The target is an ACT domain-containing protein from Pseudomonas.

Target sequence: MPMLEAVPALPRRADVWNASNALVTVRYRIQAQAQPALMCQVLNLFALQYLIPGQINMVRHGDDLHIEVDVDAVSAHRAEVIGEKMRNLIDVDTVALETLTSALPIEQPAARAMA

Starting minibinder sequence: MSIKSDDNITVEITIEGKEYNPETGYTELALAIEIEVDDKVYYLDALLRVDKDGDYALIMDDLDQLKELSEEDLLEIFEQIFKKIEEIAESQ

The two are predicted to dock like this:
């Protein structure tokens, strides 16, 4: 008396794993007050996600700190979540995210903001 | 009394080059950053540009080599790096 056909259990674990989870390079542009603990707080948000910035560019001008951090191989959604956490840091004024065109390394010194 | 990491972490920064740029008024420092975590050594290169007022611009690249380290180690390493960078910038 077979009843096995009534319950075909099909695993669906890869259906949501599509191009929308594509990994990109994101540049964070952070304007903040120059506090020693701030940079560590920012880096902590990446480290908890096992993300290491590929490049860090910091400019301190008086009491202001401008930080640019490039993070490779992150989904756009995950990058936005981290960005929102940065905006909740007390000394952070603004955070802007820019998705860079993936695959092409950009040789761009941060001196553009200085020059 | 804060305890961040169980590992022995030492960060040393050496100025390997120093050039004054008269067109910008900045001093450019080529930095070698040596990081020791227990019995492993890592090194980073950085470029630091400093003016006479202590304002600075810092670029650090090639941070991928640190990916194997724990989050606690990474946070302590960067804490030491940035503290020493600011000391260098102030001393000019």
């Amino acid at each position: 008396m077979p009843m096995l056909e009534a319950v075909p259990a099909l695993p669906r674990r890869a259906d949501v794993w599509n191009a929308s989870n594509a990994l990109v390079t994101v540049r964070y542009r952070i304007q903040a007050q120059a506090q020693p603990a701030l940079m560590c707080q920012v880096l902590n948000l990446f480290a908890l996600q096992y993300l290491i910035p590929g490049q860090i560019n910091m400019v301190r001008h008086g009491d202001d700190l401008h930080i640019e951090v490039d993070v490779d191989a992150v989904s756009a959604h995950r990058a936005e979540v981290i960005g929102e956490k940065m905006r909740n840091l007390i000394d952070v004024d603004t955070v802007a995210l820019e998705t860079l065109t993936s695959a092409l390394p950009i040789e761009q010194p941060a001196a553009r903001a200085m020059a | 009394m804060s305890i961040k990491s169980d590992d022995n972490i030492t960060v040393e920064i050496t100025i390997e080059g120093k050039e004054y740029n008269p067109e910008t008024g900045y001093t450019e420092l080529a930095l070698a950053i040596e990081i020791e975590v227990d019995d492993k050594v890592y090194y980073l290169d950085a470029l630091l540009r400093v003016d006479k007022d202590g304002d600075y611009a810092l670029i650090m690249d090639d941070l991928d080599q640190l990916k194997e380290l724990s989050e606690e180690d990474l946070l302590e390493i960067f804490e030491q790096i940035f503290k020493k960078i600011e000391e260098i910038a102030e001393s000019q």

All structures and binding outcomes here are computed predictions, not measurements.

What follows from Glu79Pro and Glu86Phe in the binder's second helix, where Glu79 rests on target Cys40 and Glu86 forms a salt bridge with target Arg60?

The calculation favors the pair, and this design becomes the template, the best so far and the basis for further mutations. Pro79 still meets target Cys40, while Phe86 trades the salt bridge for contact with target Met58. Added hydrophobic packing may help, but neither mutation can be credited alone.

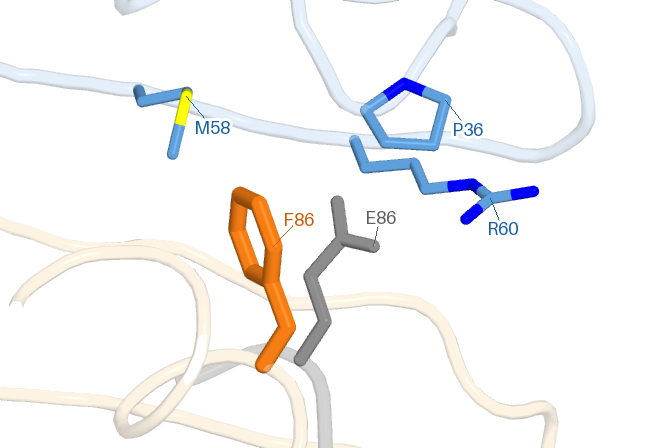
Glu86Phe near target Pro36, Met58 and Arg60, with the old side chain gray, the new one orange and target residues blue. These views use one predicted model apiece and draw its polar contacts as dashes; the description keeps to bonds found in a majority of the models.

What does Phe86Gln do, replacing the ring that lies against target Met58?

It gives a poorer predicted binder, so Phe86 stays. The glutamine only grazes target Arg60, suggesting that a flexible polar side chain covers this patch less well.

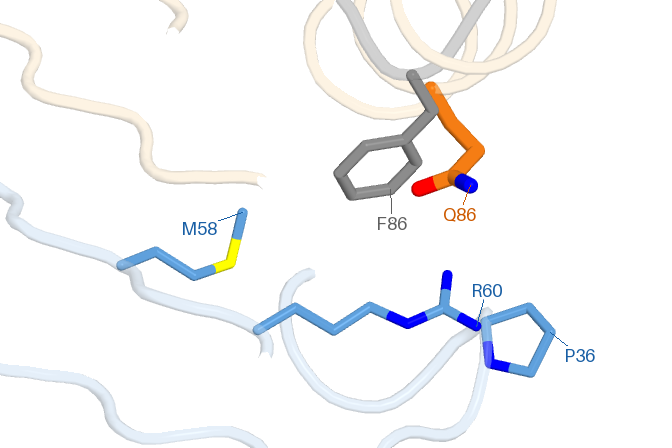
Phe86Gln beside target Pro36, Met58 and Arg60.

How do Leu75Trp and Phe82Leu fare in the same helix, where Leu75 touches target Asn44 and Phe82 sits against target Met39, Leu43 and Met58?

This step is disfavored, and the template stands. Trp75 still reaches target Asn44, while Leu82 keeps target Met39 and Leu43 but exchanges Met58 for Cys40. Either extra bulk at 75 or reduced filling at 82 could be responsible.

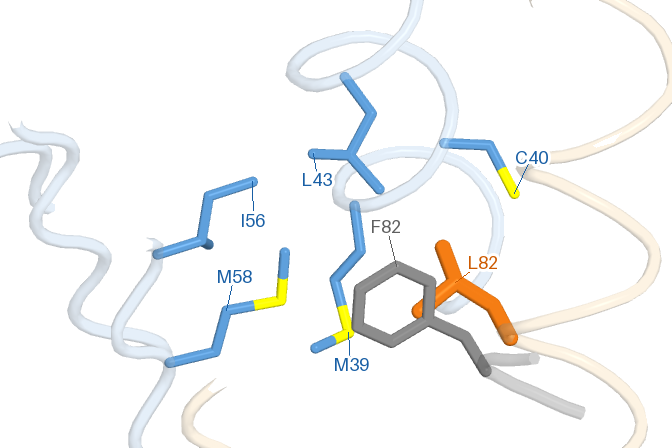
Phe82Leu among target Met39, Cys40, Leu43, Ile56 and Met58.

In the binder's fourth strand, Asp55 touches target Arg60 and His61 and hydrogen-bonds to the backbone of target Gly62, while Leu74 in the second helix contacts target Ile52. What comes of Asp55Asn with Leu74Val?

The pair is predicted to be tolerated, with little change, and is not adopted. Asn55 loses target Arg60 but keeps its other partners, and Val74 still meets target Ile52. These similar side chains apparently do much the same work.

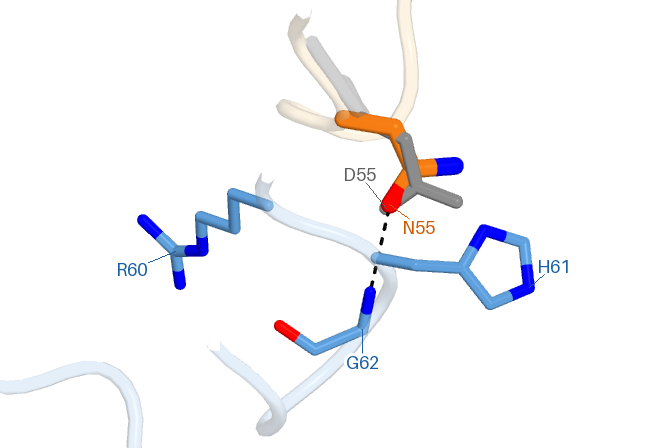
Asp55Asn beside target Arg60, His61 and Gly62.

What if Leu75Tyr and Phe82Tyr replace the leucine on target Asn44 and the ring on target Met39, Leu43 and Met58?

The result is a far poorer predicted binder and is discarded. Both tyrosines keep those partners. Elsewhere, binder Phe86 leaves target Met58, binder Glu71 reaches target Tyr50, and binder Asp55 hydrogen-bonds to target His61. A hydroxyl in the hydrophobic surroundings of 82 may be costly, as may a large ring at 75.

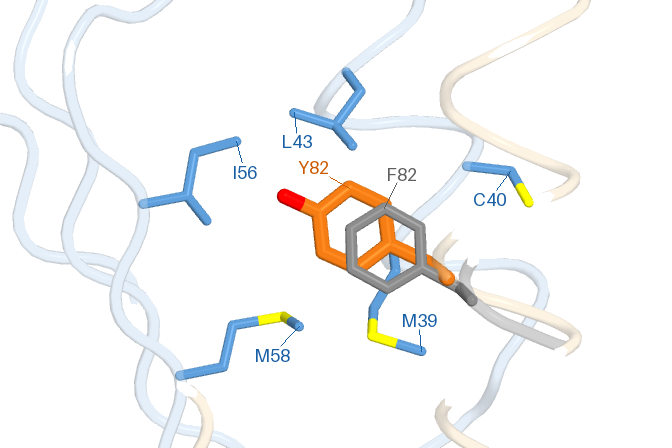
Phe82Tyr among target Met39, Cys40, Leu43, Ile56 and Met58.

Binder Tyr56, in the fourth strand, lies against target Met58 and Arg60 and pairs with the latter's backbone, while Phe78 in the second helix touches target Leu43. How does Tyr56Ile with Phe78Asn turn out?

It is predicted to be damaging and is dropped. Ile56 preserves the tyrosine's contacts, but Asn78 shifts from target Leu43 to Cys40. Lost hydrophobic packing at 78 is a plausible cause, though the mutations are not separated.

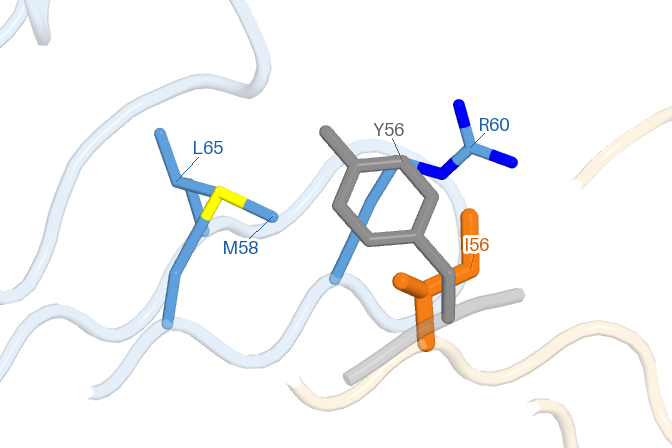
Tyr56Ile near target Met58, Arg60 and Leu65.

What about Leu58Phe, at a fourth-strand residue that both touches target Met58 and hydrogen-bonds to its backbone?

The calculation disfavors it, so leucine remains. Phe58 keeps both interactions, but binder Phe82 loses target Met58. The larger ring may crowd its neighbor, despite new contacts from binder Ala57 to target Val59 and binder Asp61 to target Gln55.

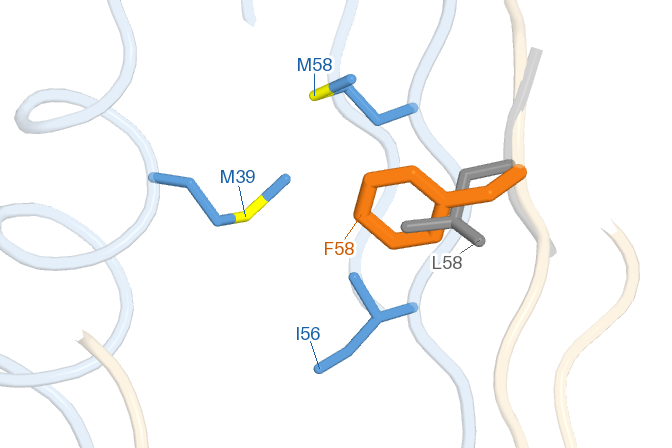
Leu58Phe beside target Met39, Ile56 and Met58.

Where do Leu75Tyr and Phe78Ile lead, changing the residues that face target Asn44 and Leu43, respectively?

They are predicted to be strongly damaging and are not kept. Each retains its partner, although binder Asp61 loses its hydrogen bond to target Gln55. Both designs with Tyr75 fare badly, which casts suspicion on it, but each carries another mutation.

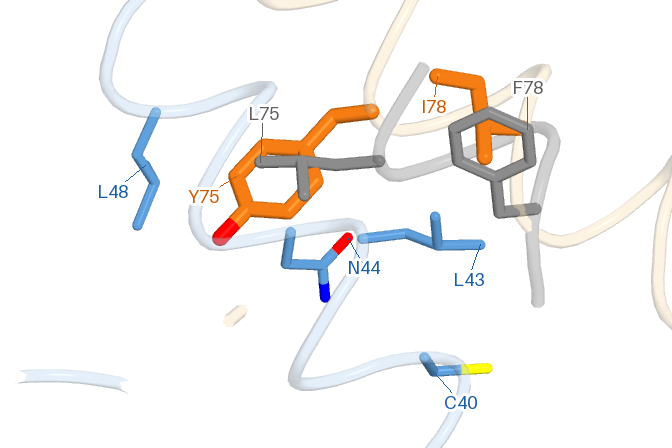
Phe78Ile and Leu75Tyr facing target Cys40, Leu43, Asn44 and Leu48.

What happens when Leu58Phe accompanies Leu75Thr, replacing the leucines on target Met58 and Asn44?

This is a poorer predicted binder than the template, which stays. Phe58 holds its packing and backbone bond with target Met58, while Thr75 scarcely reaches target Asn44. Since Leu58Phe is disfavored alone, the threonine's share is unclear.

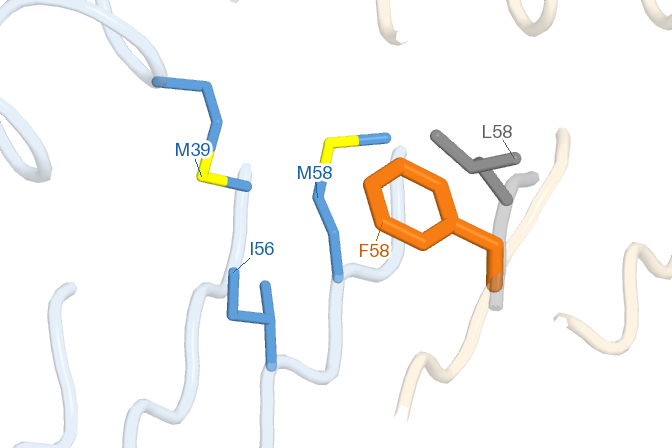
Leu58Phe with target Met39, Ile56 and Met58.

In the binder's first helix, Asp64 makes a backbone hydrogen bond with target Pro53 and lies near the like charge of target Asp72. What is the effect of Asp64Ala?

Predicted binding is about the same, and the template is unchanged. Ala64 only brushes target Ile52 and Pro53. Relief from charge repulsion may offset the lost bond, or neither may matter much.

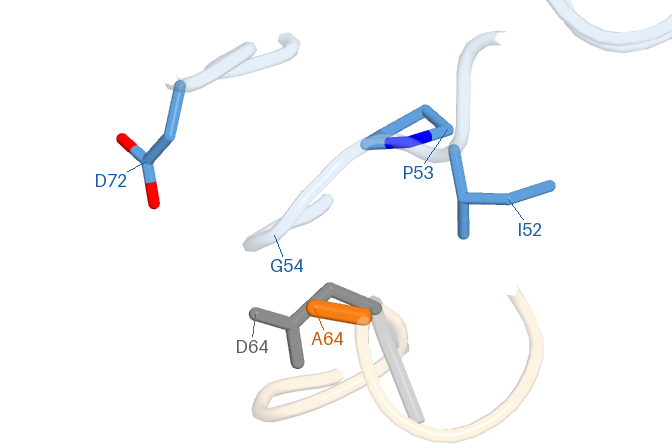
Asp64Ala near target Ile52, Pro53, Gly54 and Asp72.

How does the design respond to Leu75Lys and Phe78Gln, at the hydrophobic residues touching target Asn44 and Leu43?

The calculation strongly disfavors this step, and it is set aside. Lys75 and Gln78 reach the same partners, so the cost probably lies in chemistry: charged and polar groups pay to shed water at an interface.

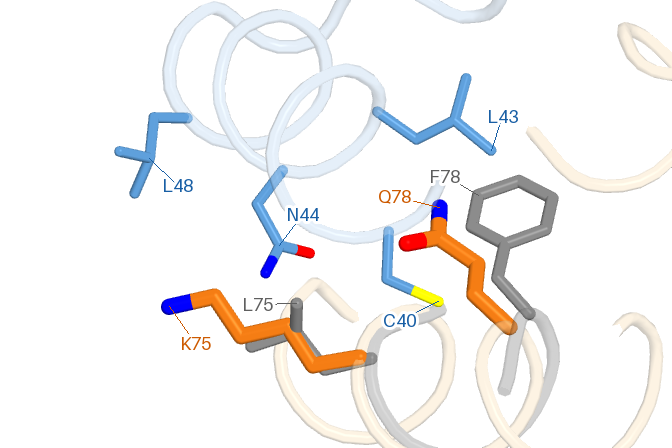
Phe78Gln and Leu75Lys facing target Cys40, Leu43, Asn44 and Leu48.

And Tyr56Gln, which replaces the ring lying across target Met58 and Arg60?

It is predicted to be damaging, so tyrosine stays. Gln56 keeps its backbone bond and contact with target Arg60 but loses Met58. Hydrogen bonds from binder Asp55 to target Gly62 and binder Asp62 to target Gly54 also disappear, though Asp55 gains one to target His61. The ring may help seat the whole strand.

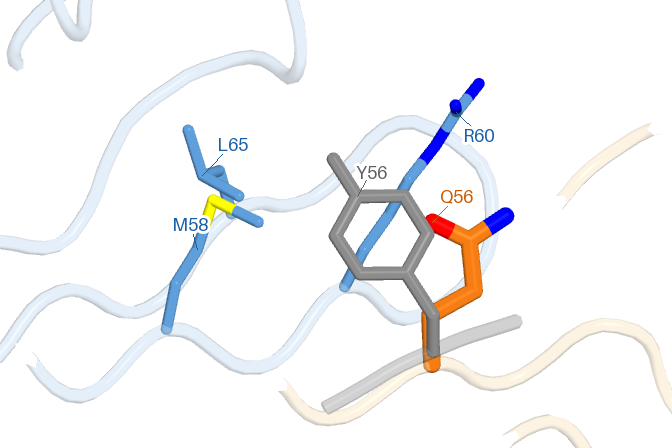
Tyr56Gln near target Met58, Arg60 and Leu65.

What results from Met60Asn and Phe78Val, given that fourth-strand Met60 pairs with the backbone of target Ile56 and Phe78 rests on target Leu43?

The design is a much poorer predicted binder and is abandoned. No reliable bound arrangement emerges, so contacts cannot explain the result. Removing hydrophobic bulk from both strand and helix might undermine the interface or the binder's own fold.

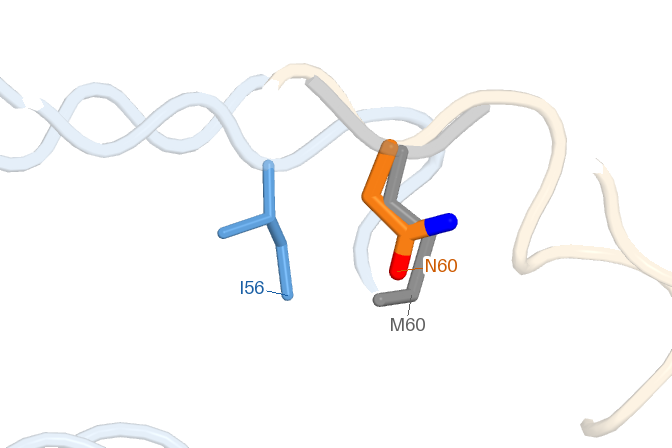
Met60Asn with target Ile56.

How does Phe86Trp fare, enlarging the ring that contacts target Met58?

It is disfavored, and Phe86 is retained. Trp86 moves onto target Ala34, Gln35, Pro36 and Arg60, and binder Glu90 gains a salt bridge to that arginine. These added contacts do not explain the decline; perhaps the larger ring fits less comfortably.

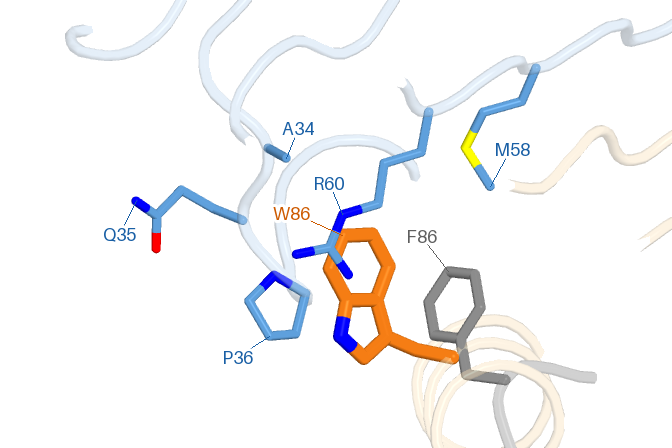
Phe86Trp among target Ala34, Gln35, Pro36, Met58 and Arg60.

What does Asp64Leu do, replacing the aspartate that bonds to the backbone of target Pro53 near target Asp72?

It yields a poorer predicted binder and is not adopted. Leu64 settles against target Gly54 without the old bond. Because alanine also removes the charge and is tolerated, leucine's bulk is the likelier problem.

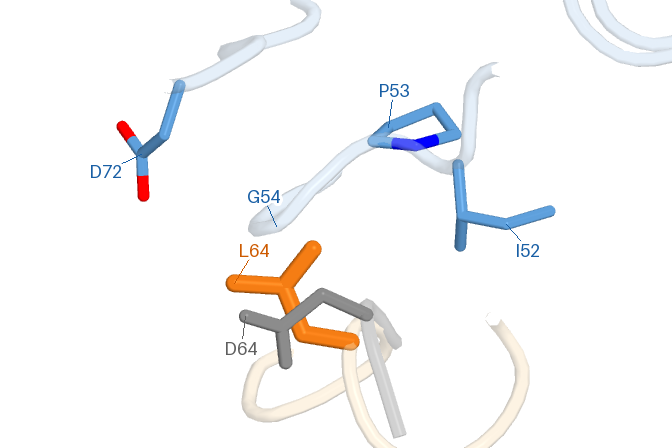
Asp64Leu near target Ile52, Pro53, Gly54 and Asp72.

What of Asp62Gly, in the loop after the fourth strand, where the aspartate's backbone hydrogen-bonds to target Gly54?

It is predicted to be advantageous and enters the template. Binder Gly62 keeps the bond. Binder Met60 and Leu63 gain packing against target Ile56 and Leu43, respectively, and binder Asp55 bonds to target His61, while binder Phe86 leaves target Met58. Glycine's backbone freedom may let the loop settle with less strain.

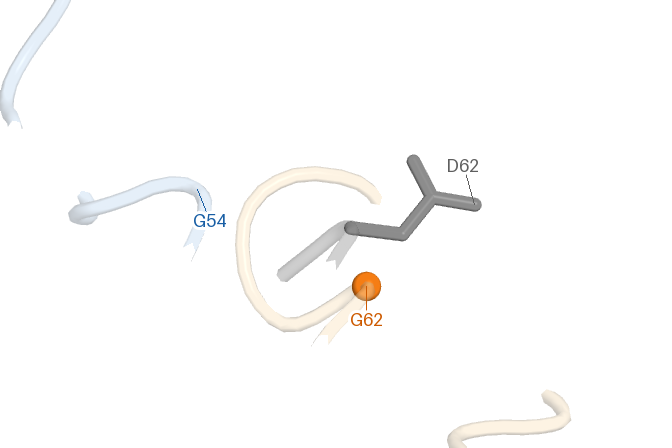
Asp62Gly beside target Gly54.

Binder Ala57 in the fourth strand only skims target Met58 and Val59, and Glu71 in the second helix touches target Leu48. What do Ala57Gly and Glu71Pro bring?

They give a better predicted binder, which becomes the template. Gly57 remains in marginal contact, while Pro71 lies against target Ala47 and Tyr50. The contacts gained in the previous step disappear, so they seem dispensable. Proline may suit the start of the helix while offering a nonpolar surface, but its contribution is not isolated.

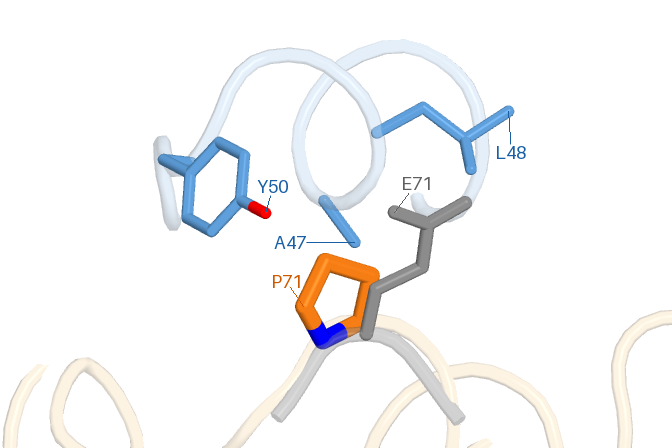
Glu71Pro near target Ala47, Leu48 and Tyr50.

What happens with Arg49Lys and Leu58Phe, where third-strand Arg49 grazes target Val59 and Leu58 lies against target Met58?

The calculation disfavors the pair, leaving the template as it is. Lys49 makes no lasting target contact, and Phe58 keeps the leucine's interactions. Binder Phe86 regains target Met58, but binder Gly62 and Asp64 both lose hold of target Gly54. This again suggests that a ring fits poorly at 58, though Lys49 may contribute.

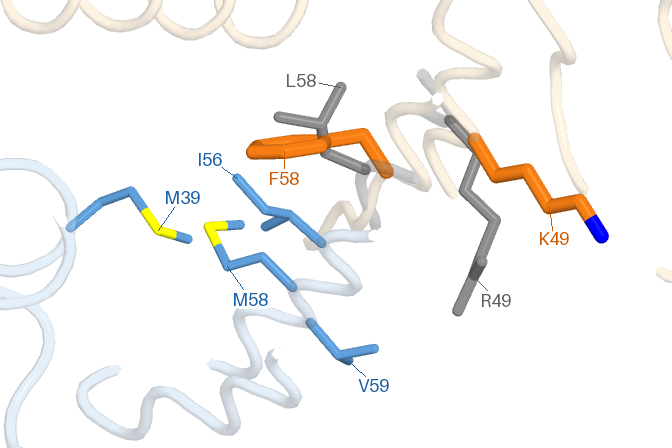
Leu58Phe and Arg49Lys with target Met39, Ile56, Met58 and Val59.

Which design is best overall?

It carries Ala57Gly, Asp62Gly, Glu71Pro, Glu79Pro and Glu86Phe, and is a far better predicted binder than the start, with a confidently modelled interface.

Its sequence is: MSIKSDDNITVEITIEGKEYNPETGYTELALAIEIEVDDKVYYLDALLRVDKDGDYGLIMDGLDQLKELSPEDLLEIFPQIFKKIFEIAESQ

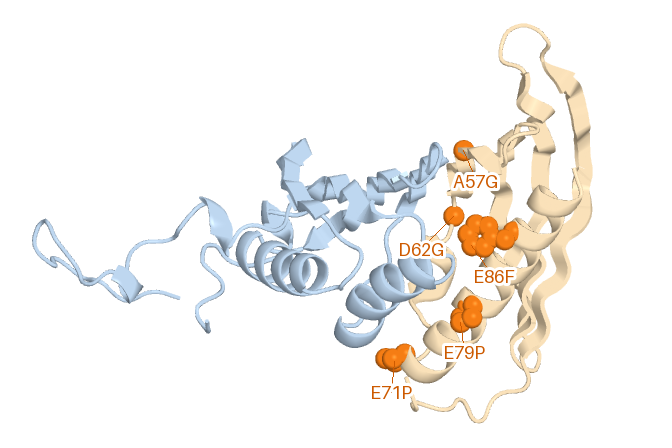
The whole final complex, with the target pale blue, the binder pale orange and side chains that differ from the start as orange spheres.

What does this target want from a binder?

The predictions favor a strand that pairs with the target's own, beside a helix with a hydrophobic face. Binder residues 56, 58, 60 and 62 make backbone bonds to target Arg60, Met58, Ile56 and Gly54, respectively. Along that stretch of the binder, tyrosine is preferred at 56, leucine at 58 and glycine at 62.

On the helix, the favored design places Leu75 against target Asn44 and Leu48, Phe78 and Phe82 around target Leu43, and Phe86 on target Pro36. Prolines at binder positions 71 and 79 and glycine at 57 belong to favored pairs, although none is tested alone.

The predictions argue against glutamine at binder positions 56 or 86, and against the extra bulk of Phe58, Leu64 or Trp86. Every step that replaces binder Leu75, Phe78 or Phe82 is also disfavored, always as part of a pair. Well-fitted hydrophobic side chains appear to matter more than simply touching more of the target.